# Substitutions in a minibinder against a GST N-terminal domain-containing protein

The target was a GST N-terminal domain-containing protein from Dacrymycetaceae.

Target sequence: MESNITPGQLHLYHIPESPFAIKLLFAIKELGLGDALTVHAIPDPPPADLVEEHGLYPLSAFVPSLVTPSGTIFDSSVILQCLDTLPRPEGAAMGKLFPDAAQDSGLRWAALTYEALCKAVMGTVMMVHQQGQRGAPEKALAPQEERVKRGVARLAQQELPDTGRKVLDVKGIALGSMLGYMEQCEWCTGWREWKGGDILGSWFEQIKHRLP

Starting binder sequence: MLTPEEKEEQLKEIKKLAKDMYDAYKYLSDVPAMLLELGSQMIKNAYDLPYEEARKVMRETIEKYDSERAKNL

This is the structural model for those sequences.
């Protein structure tokens, strides 16, 4: 199965400022896959010829995308699953991002749902940040800021990802990426003071050195 | 109460906000459904519109500019 994906034929396209790029780079680092694929940081907006070549029309979505010999894979959540299937280089830490559904399908569903919540929170953080910088009025932003705070509280109420793993699982990658991005967003630098933020902050201190 | 001229100017401002949100997110593969929903909520809240009216403007903006980009490919 791993022989169907040749490492030198994988091309990840991303915009470096995107939190979804952070999540993928984090996973690549944790899995030891830095030499398994070519990472292309591209400008925002992407060049039109790359958009046409990789077939994301008409959705007009391009990044992040993983181009493989068998086709283009998106979005960041699907790309994570693809990365988890790649052979690990010699000397890399052993570990999987995703629970094996054949062993425990409920655990896999829970992990995917946790990652989805982190993704929704992270995307909302990004929208508030970027629209605030573009001058959006506070009454447009404030309800979305409250949604982010509720997301933080909900994530804090759930079993936190295991920080002792040599390779963080998908829950740890997702949560670590979300919080790492929030550290970069001026509007939410006080997130540790929010409901549940102390819990997530204590967790984040254990893993933040692993971020890319 | 807004005059007809003030309503017309407000609509221009609403469409500009929708376009700005579209332009910021149109290339991100993770957010298409999120753009429509969060964009609708931001318009609704910024201008105190009924949700369905805000959603209509956001959806039409996405459809318009996706169609224009499709013609240029």
């Amino acid at each position: 199965m791993e022989s169907n994906i040749t490492p030198g034929q994988l091309h990840l396209y991303h915009i470096p400022e995107s939190p979804f790029a952070i999540k993928l780079l984090f996973a690549i680092k944790e899995l030891g896959l830095g030499d398994a694929l070519t990472v292309h940081a591209i400008p925002d907006p992407p060049p039109a010829d790359l958009v046409e070549e990789h077939g994301l029309y008409p959705l007009s979505a391009f990044v992040p995308s993983l181009v493989t010999p068998s086709g283009t894979i998106f979005d960041s959540s699907v790309i994570l699953q693809c990365l988890d299937t790649l052979p690990r280089p010699e000397g890399a830490a052993m570990g999987k991002l995703f629970p094996d559904a054949a062993q425990d399908s409920g655990l896999r569903w829970a992990a995917l749902t946790y990652e989805a919540l982190c993704k929704a929170v992270m995307g909302t953080v990004m929208m508030v940040h970027q629209q605030g910088q573009r001058g959006a009025p506070e009454k447009a932003l404030a309800p979305q800021e409250e949604r982010v705070k509720r997301g933080v509280a909900r994530l804090a109420q759930q079993e936190l990802p295991d920080t002792g793993r040599k390779v963080l699982d998908v829950k740890g990658i997702a949560l670590g990426s979300m919080l790492g991005y929030m550290e970069q967003c001026e509007w939410c630098t006080g997130w540790r003071e929010w409901k549940g933020g102390d819990i997530l902050g204590s967790w984040f201190e254990q893993i933040k050195h692993r971020l890319p | 109460m807004l005059t007809p001229e003030e309503k017309e100017e407000q609509l221009k401002e609403i469409k500009k906000l929708a376009k700005d949100m579209y332009d910021a997110y149109k290339y991100l593969s993770d957010v298409p459904a999120m753009l429509l929903e969060l964009g609708s909520q931001m318009i609704k809240n910024a201008y105190d519109l009924p949700y369905e009216e805000a959603r209509k403007v956001m959806r039409e903006t996405i459809e318009k500019y996706d169609s224009e980009r499709a013609k240029n490919l």

All structures and outcomes described here were computed, not measured, and real binding may differ.

## D30M and V31W

Together, D30M and V31W were predicted to destabilize the complex greatly relative to the starting design. In the binder's loop, D30 had formed a salt bridge with target K119 and hydrogen bonds with target S76, while V31, at the start of helix 2, rested against target F20. The mutant could not be placed reliably on the target. Lost polar bonds or the bulk of tryptophan could have been responsible, and neither substitution was kept.

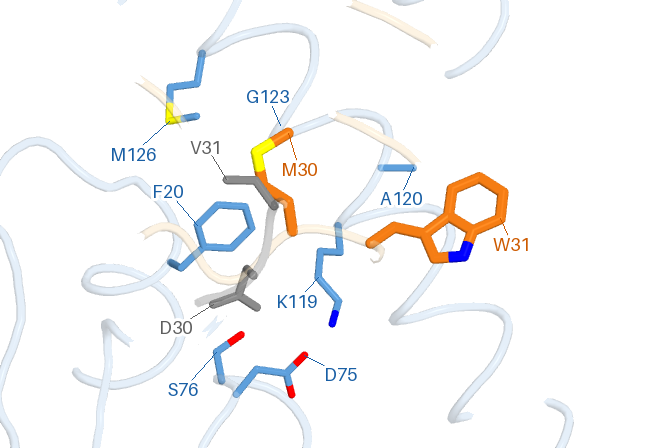
D30M and V31W near target F20, D75, S76 and K119, with old side chains in gray, new ones in orange and target residues in blue. In every panel, a dashed line is a polar contact in that particular model; only those that persist from model to model count as bonds in the text.

## L38I

L38I was predicted to stabilize the complex greatly, and this mutant became the best design so far. In helix 2, L38 had lain against target T124 and M127; isoleucine kept both and also reached Q144. Elsewhere, binder Y25 gained a hydrogen bond to target Q130, and binder N45 drew back from target P143. Branching closer to the backbone probably gave the hydrophobic side chain a better fit to this helical surface.

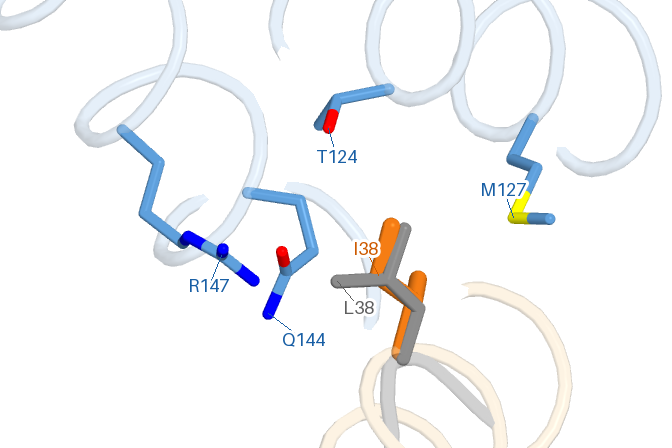
L38I beside target T124, M127 and Q144.

## M34H and N45A

A large destabilization was predicted for M34H with N45A, both in helix 2, and the pair was dropped. Position 34 shifted from target G123 to A120, while A45 settled against target P143, which asparagine had only grazed. The hydrogen bond from binder Y25 to target Q130 disappeared. A rigid, polar imidazole may have suited this patch of small residues less well than methionine, although the substitutions were not tested separately.

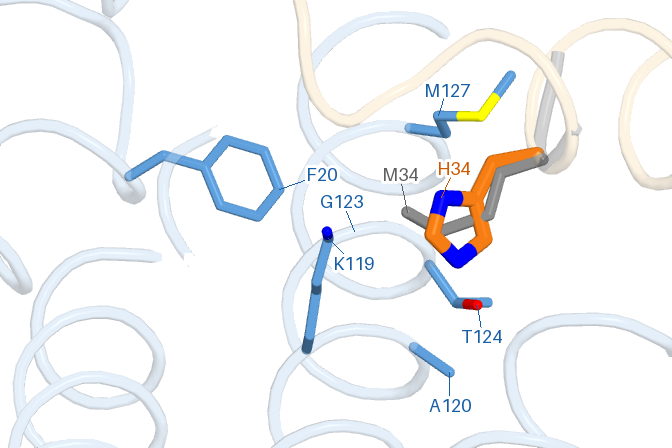
M34H beside target A120, G123 and T124.

## L28Q

The loop substitution L28Q was predicted to destabilize the complex and was not retained. Glutamine preserved leucine's contact with target M126 and added a hydrogen bond to target S18, but binder Y25 lost its hydrogen bonds to target Q130 and Q131. The new bond may not have repaid the cost of drawing an amide out of water.

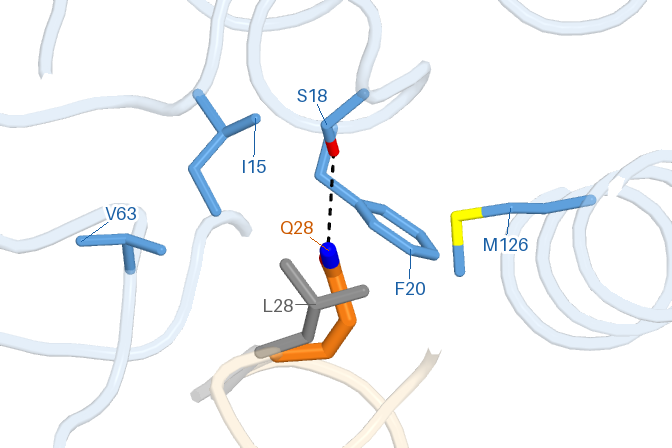
L28Q among target S18, F20 and M126.

## V31F

V31F was predicted to make the complex less stable, so valine stayed. Whereas valine touched only target F20, phenylalanine also reached G123, M126 and M127. The wider contact did not explain the outcome, though a rigid ring may have been awkward to accommodate there.

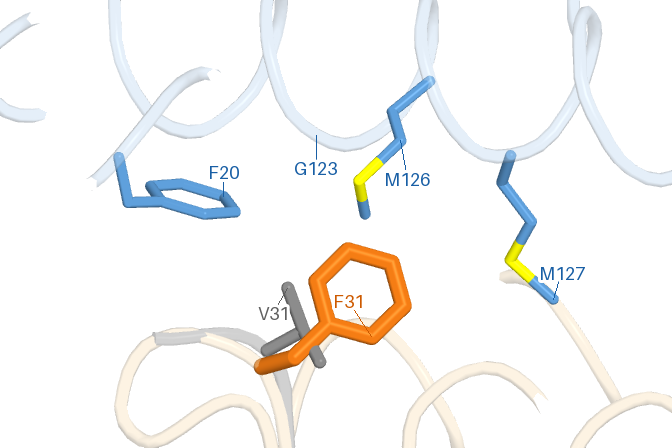
V31F facing target F20, G123, M126 and M127.

## R69K

In helix 3, R69K was predicted to destabilize the complex and was discarded. Arginine had only brushed target S60, whereas lysine lay against it and formed a hydrogen bond. The positive charge was conserved, and the contacts offered no clear reason for the decline.

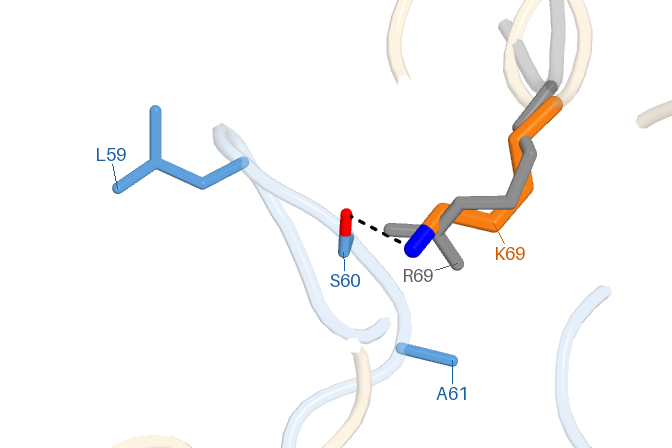
R69K near target L59, S60 and A61.

## V31M and D66N

The combination of V31M and D66N was predicted to stabilize the complex, and both were carried forward alongside L38I. M31 kept the contact with target F20 and extended to M126 and M127. In helix 3, D66 had made no lasting contact, and N66 only skimmed target P58, L59 and S60. Binder K26 also gained a backbone hydrogen bond with target A61, and binder R69 closed against target S60.

Flexible methionine may have filled the hydrophobic patch more comfortably than phenylalanine had. Removing the charge at position 66 could also have helped, so neither substitution could be credited alone.

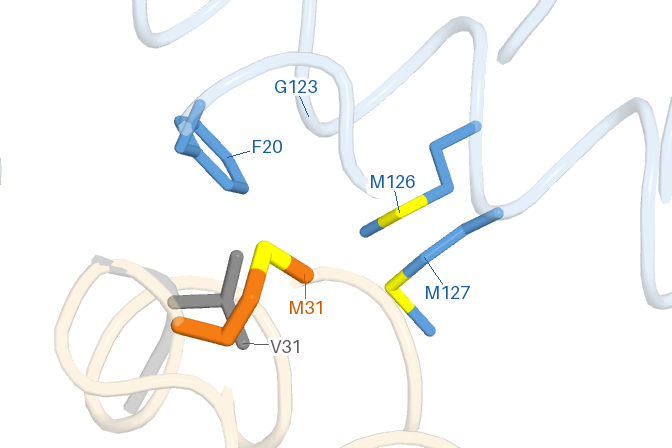
V31M facing target F20, G123, M126 and M127.

## N66Y

The N66Y mutant was predicted to form a less stable complex than the best design so far and was set aside. Tyrosine lay directly against target L59 and S60, which asparagine had scarcely reached. The contacts left the loss unexplained, but closer packing on this target loop was evidently not sufficient for a gain.

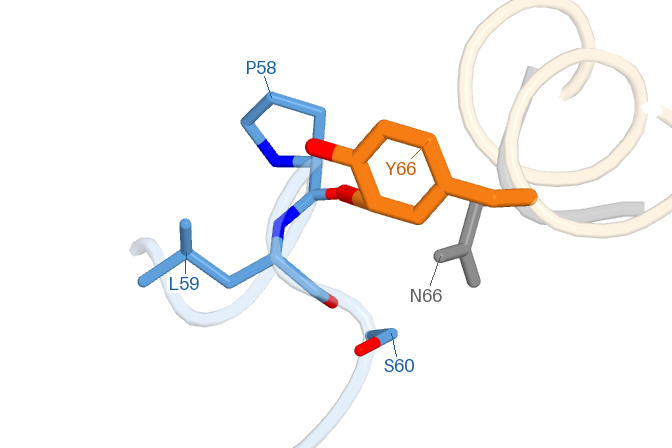
N66Y beside target P58, L59 and S60.

## Y25H

Y25H, in helix 1, was predicted to stabilize the complex and joined the best design so far. Histidine retained tyrosine's packing against target M126, M127 and Q130, without its hydrogen bonds to Q130 and Q131. Binder M21 now reached target M127 and binder M31 reached target G123, although the backbone bond between binder K26 and target A61 was lost. The smaller ring may have let neighboring side chains sit closer to the target helix, outweighing the missing bonds.

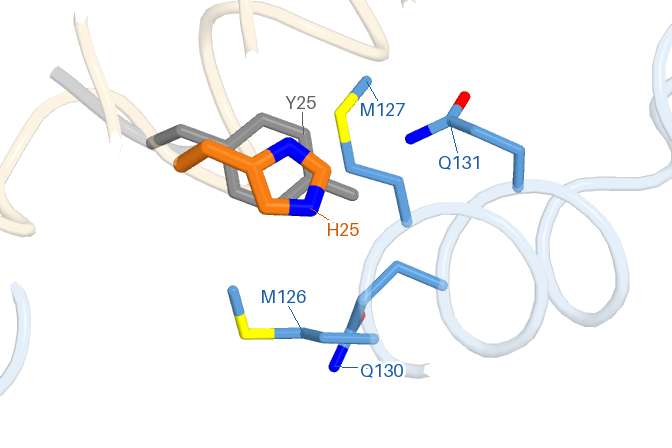
Y25H against target M126, M127, Q130 and Q131.

## D20Q and R69N

Predicted stability was essentially unchanged by D20Q with R69N, and neither was adopted. In helix 1, D20 had been at the fringe of target Q131 and R134; glutamine hydrogen-bonded to Q131 and to the backbone of R134. N69 replaced arginine's packing against target S60 with a hydrogen bond. These bonds may have been worth little more than the bonds to water they displaced, or the substitutions may have offset each other.

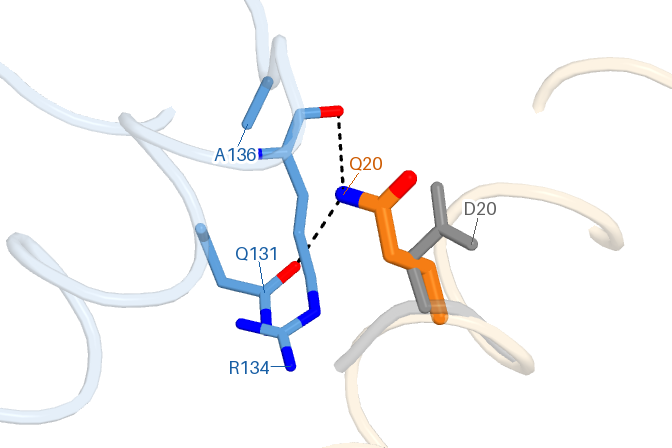
D20Q near target Q131, R134 and A136.

## D20S and L35F

D20S and L35F were jointly predicted to destabilize the complex and were not kept. Serine made a hydrogen bond to target Q131, which aspartate had hardly touched. In helix 2, F35 pressed against target M127, where leucine had made only glancing contact. The added ring might have crowded the binder residues already around that methionine, but the contacts did not identify a cause.

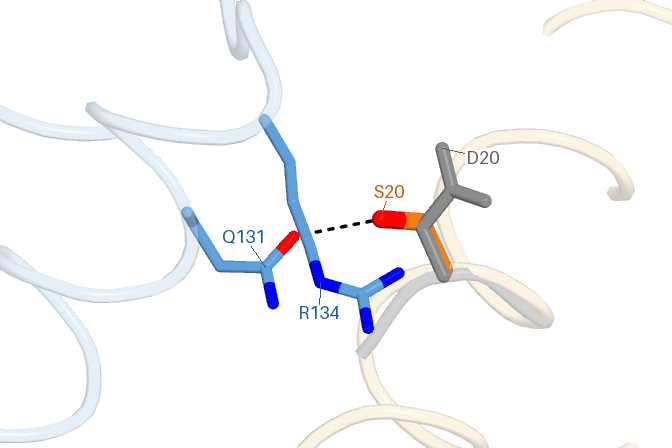
D20S near target Q131 and R134.

## M31K

M31K was predicted to destabilize the complex severely, and methionine was retained. M31 had been nestled among target F20, G123, M126 and M127, whereas the lysine mutant had no dependable bound arrangement. Since lysine is similarly long and flexible, the likely problem was placing its charge in a nonpolar patch, perhaps compounded by nearby target K119.

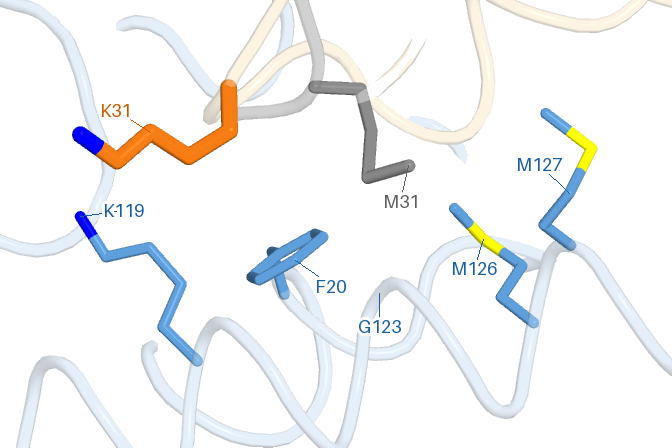
M31K among target F20, K119, M126 and M127.

## M21L

In helix 1, M21L was predicted to leave stability about the same and was not carried forward. Methionine had touched target M127 and Q131, while leucine kept only Q131. Binder D20 gained contact with target R134, and binder H25 lost contact with target Q130. The reach from position 21 to target M127 therefore appeared dispensable.

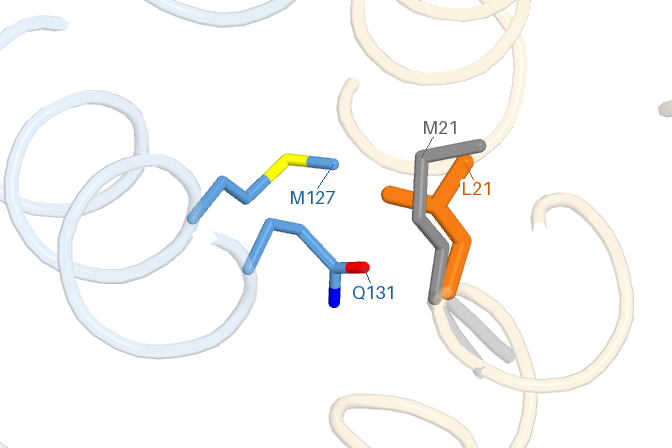
M21L beside target M127 and Q131.

## L28D and R69Y

Little change in stability was predicted for L28D with R69Y, so the best design so far stood. Position 28 moved from target M126 to F20, and Y69 added target V51 to the existing contact with S60. The backbone of binder K26 gained hydrogen bonds to target S60 and A61. Given the result for L28Q, these gains may have masked a cost of losing leucine, although aspartate could simply have been tolerated.

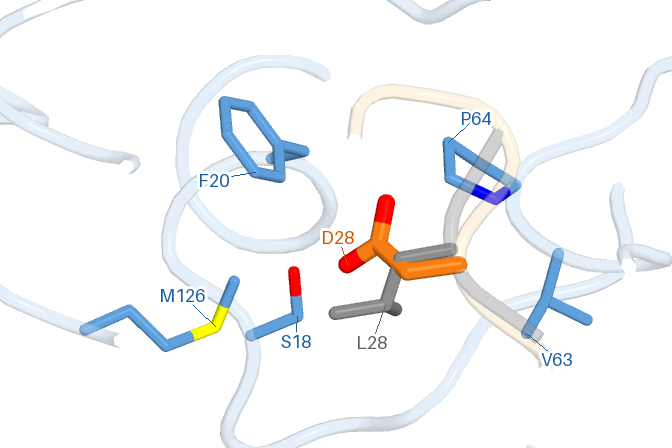
L28D among target S18, F20, V63 and M126.

## M31S and M42L

Combining M31S and M42L in helix 2 was predicted to destabilize the complex greatly, and both were rejected. Serine barely reached target F20 and M126, vacating most of the patch that methionine had covered. L42 kept target A140 and Q144 and added L141, but gave up M127, V128 and Q131. Binder M21 also lost target M127, and binder M34 lost target A120. Reduced hydrophobic packing was a plausible cause, with each substitution's share unknown.

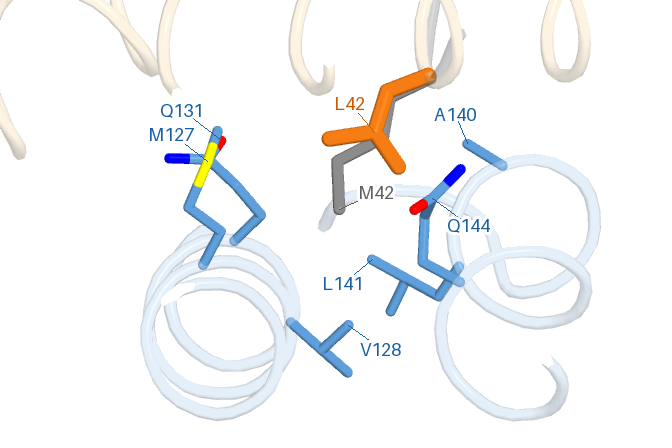
M42L among target M127, V128, Q131, A140, L141 and Q144.

## N45Q and R69M

N45Q with R69M was predicted neither to stabilize nor to destabilize the complex appreciably, and the pair was not adopted. Q45 lay against target P143 and M69 against target S60, as their predecessors had. New backbone bonds from binder K26 to target S60 and A61, and a contact from binder L73 to target E52, brought no net benefit. The charge at position 69 seemed unnecessary in this pairing.

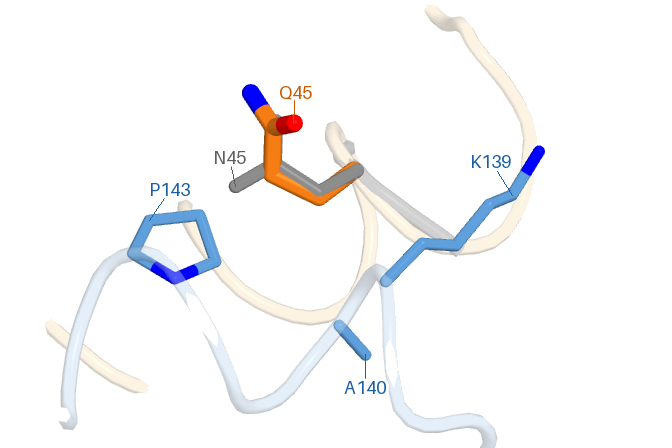
N45Q near target K139, A140 and P143.

## The final design: Y25H, V31M, L38I and D66N

The best design overall carried Y25H, V31M, L38I and D66N. It was predicted to form a far more stable complex than the starting design, and its interface was modelled with confidence.

Final binder sequence: MLTPEEKEEQLKEIKKLAKDMYDAHKYLSDMPAMLLEIGSQMIKNAYDLPYEEARKVMRETIEKYNSERAKNL

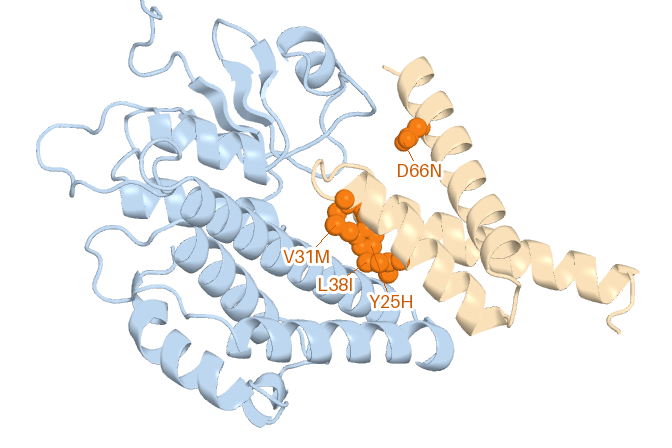
The whole final complex, with the target in pale blue, the binder in pale orange and side chains that differ from the start as orange spheres.

## What the predictions favored for this target

The predictions favored well-fitted nonpolar side chains around target F20 and the helical stretch from A120 to V128. At binder position 31, the best design had flexible, uncharged methionine, introduced together with D66N. Isoleucine was strongly preferred to leucine at position 38, and histidine was preferred to the larger tyrosine at position 25. Binder M34 and M42 completed this surface, and mutants replacing either fared much worse, though each carried a second substitution.

The binder's loop supplied polar anchoring. Y27 and S29 formed backbone hydrogen bonds with target V63, and D30 bonded to target S76 and K119, which argued for keeping aspartate there, although its role was not isolated. Beyond helix 2, binder D48 formed a salt bridge with target K139 that was never tested.

The clearest things to avoid were lysine or phenylalanine at binder position 31, where tryptophan and serine also fared badly in paired mutants. Glutamine at 28, tyrosine at 66 and lysine at 69 were each disfavored, and no mutant altering positions 20, 21, 45 or 69 brought a gain. Added hydrogen bonds or contacts often failed to improve predicted stability, which appeared to depend more on side-chain shape around target M127.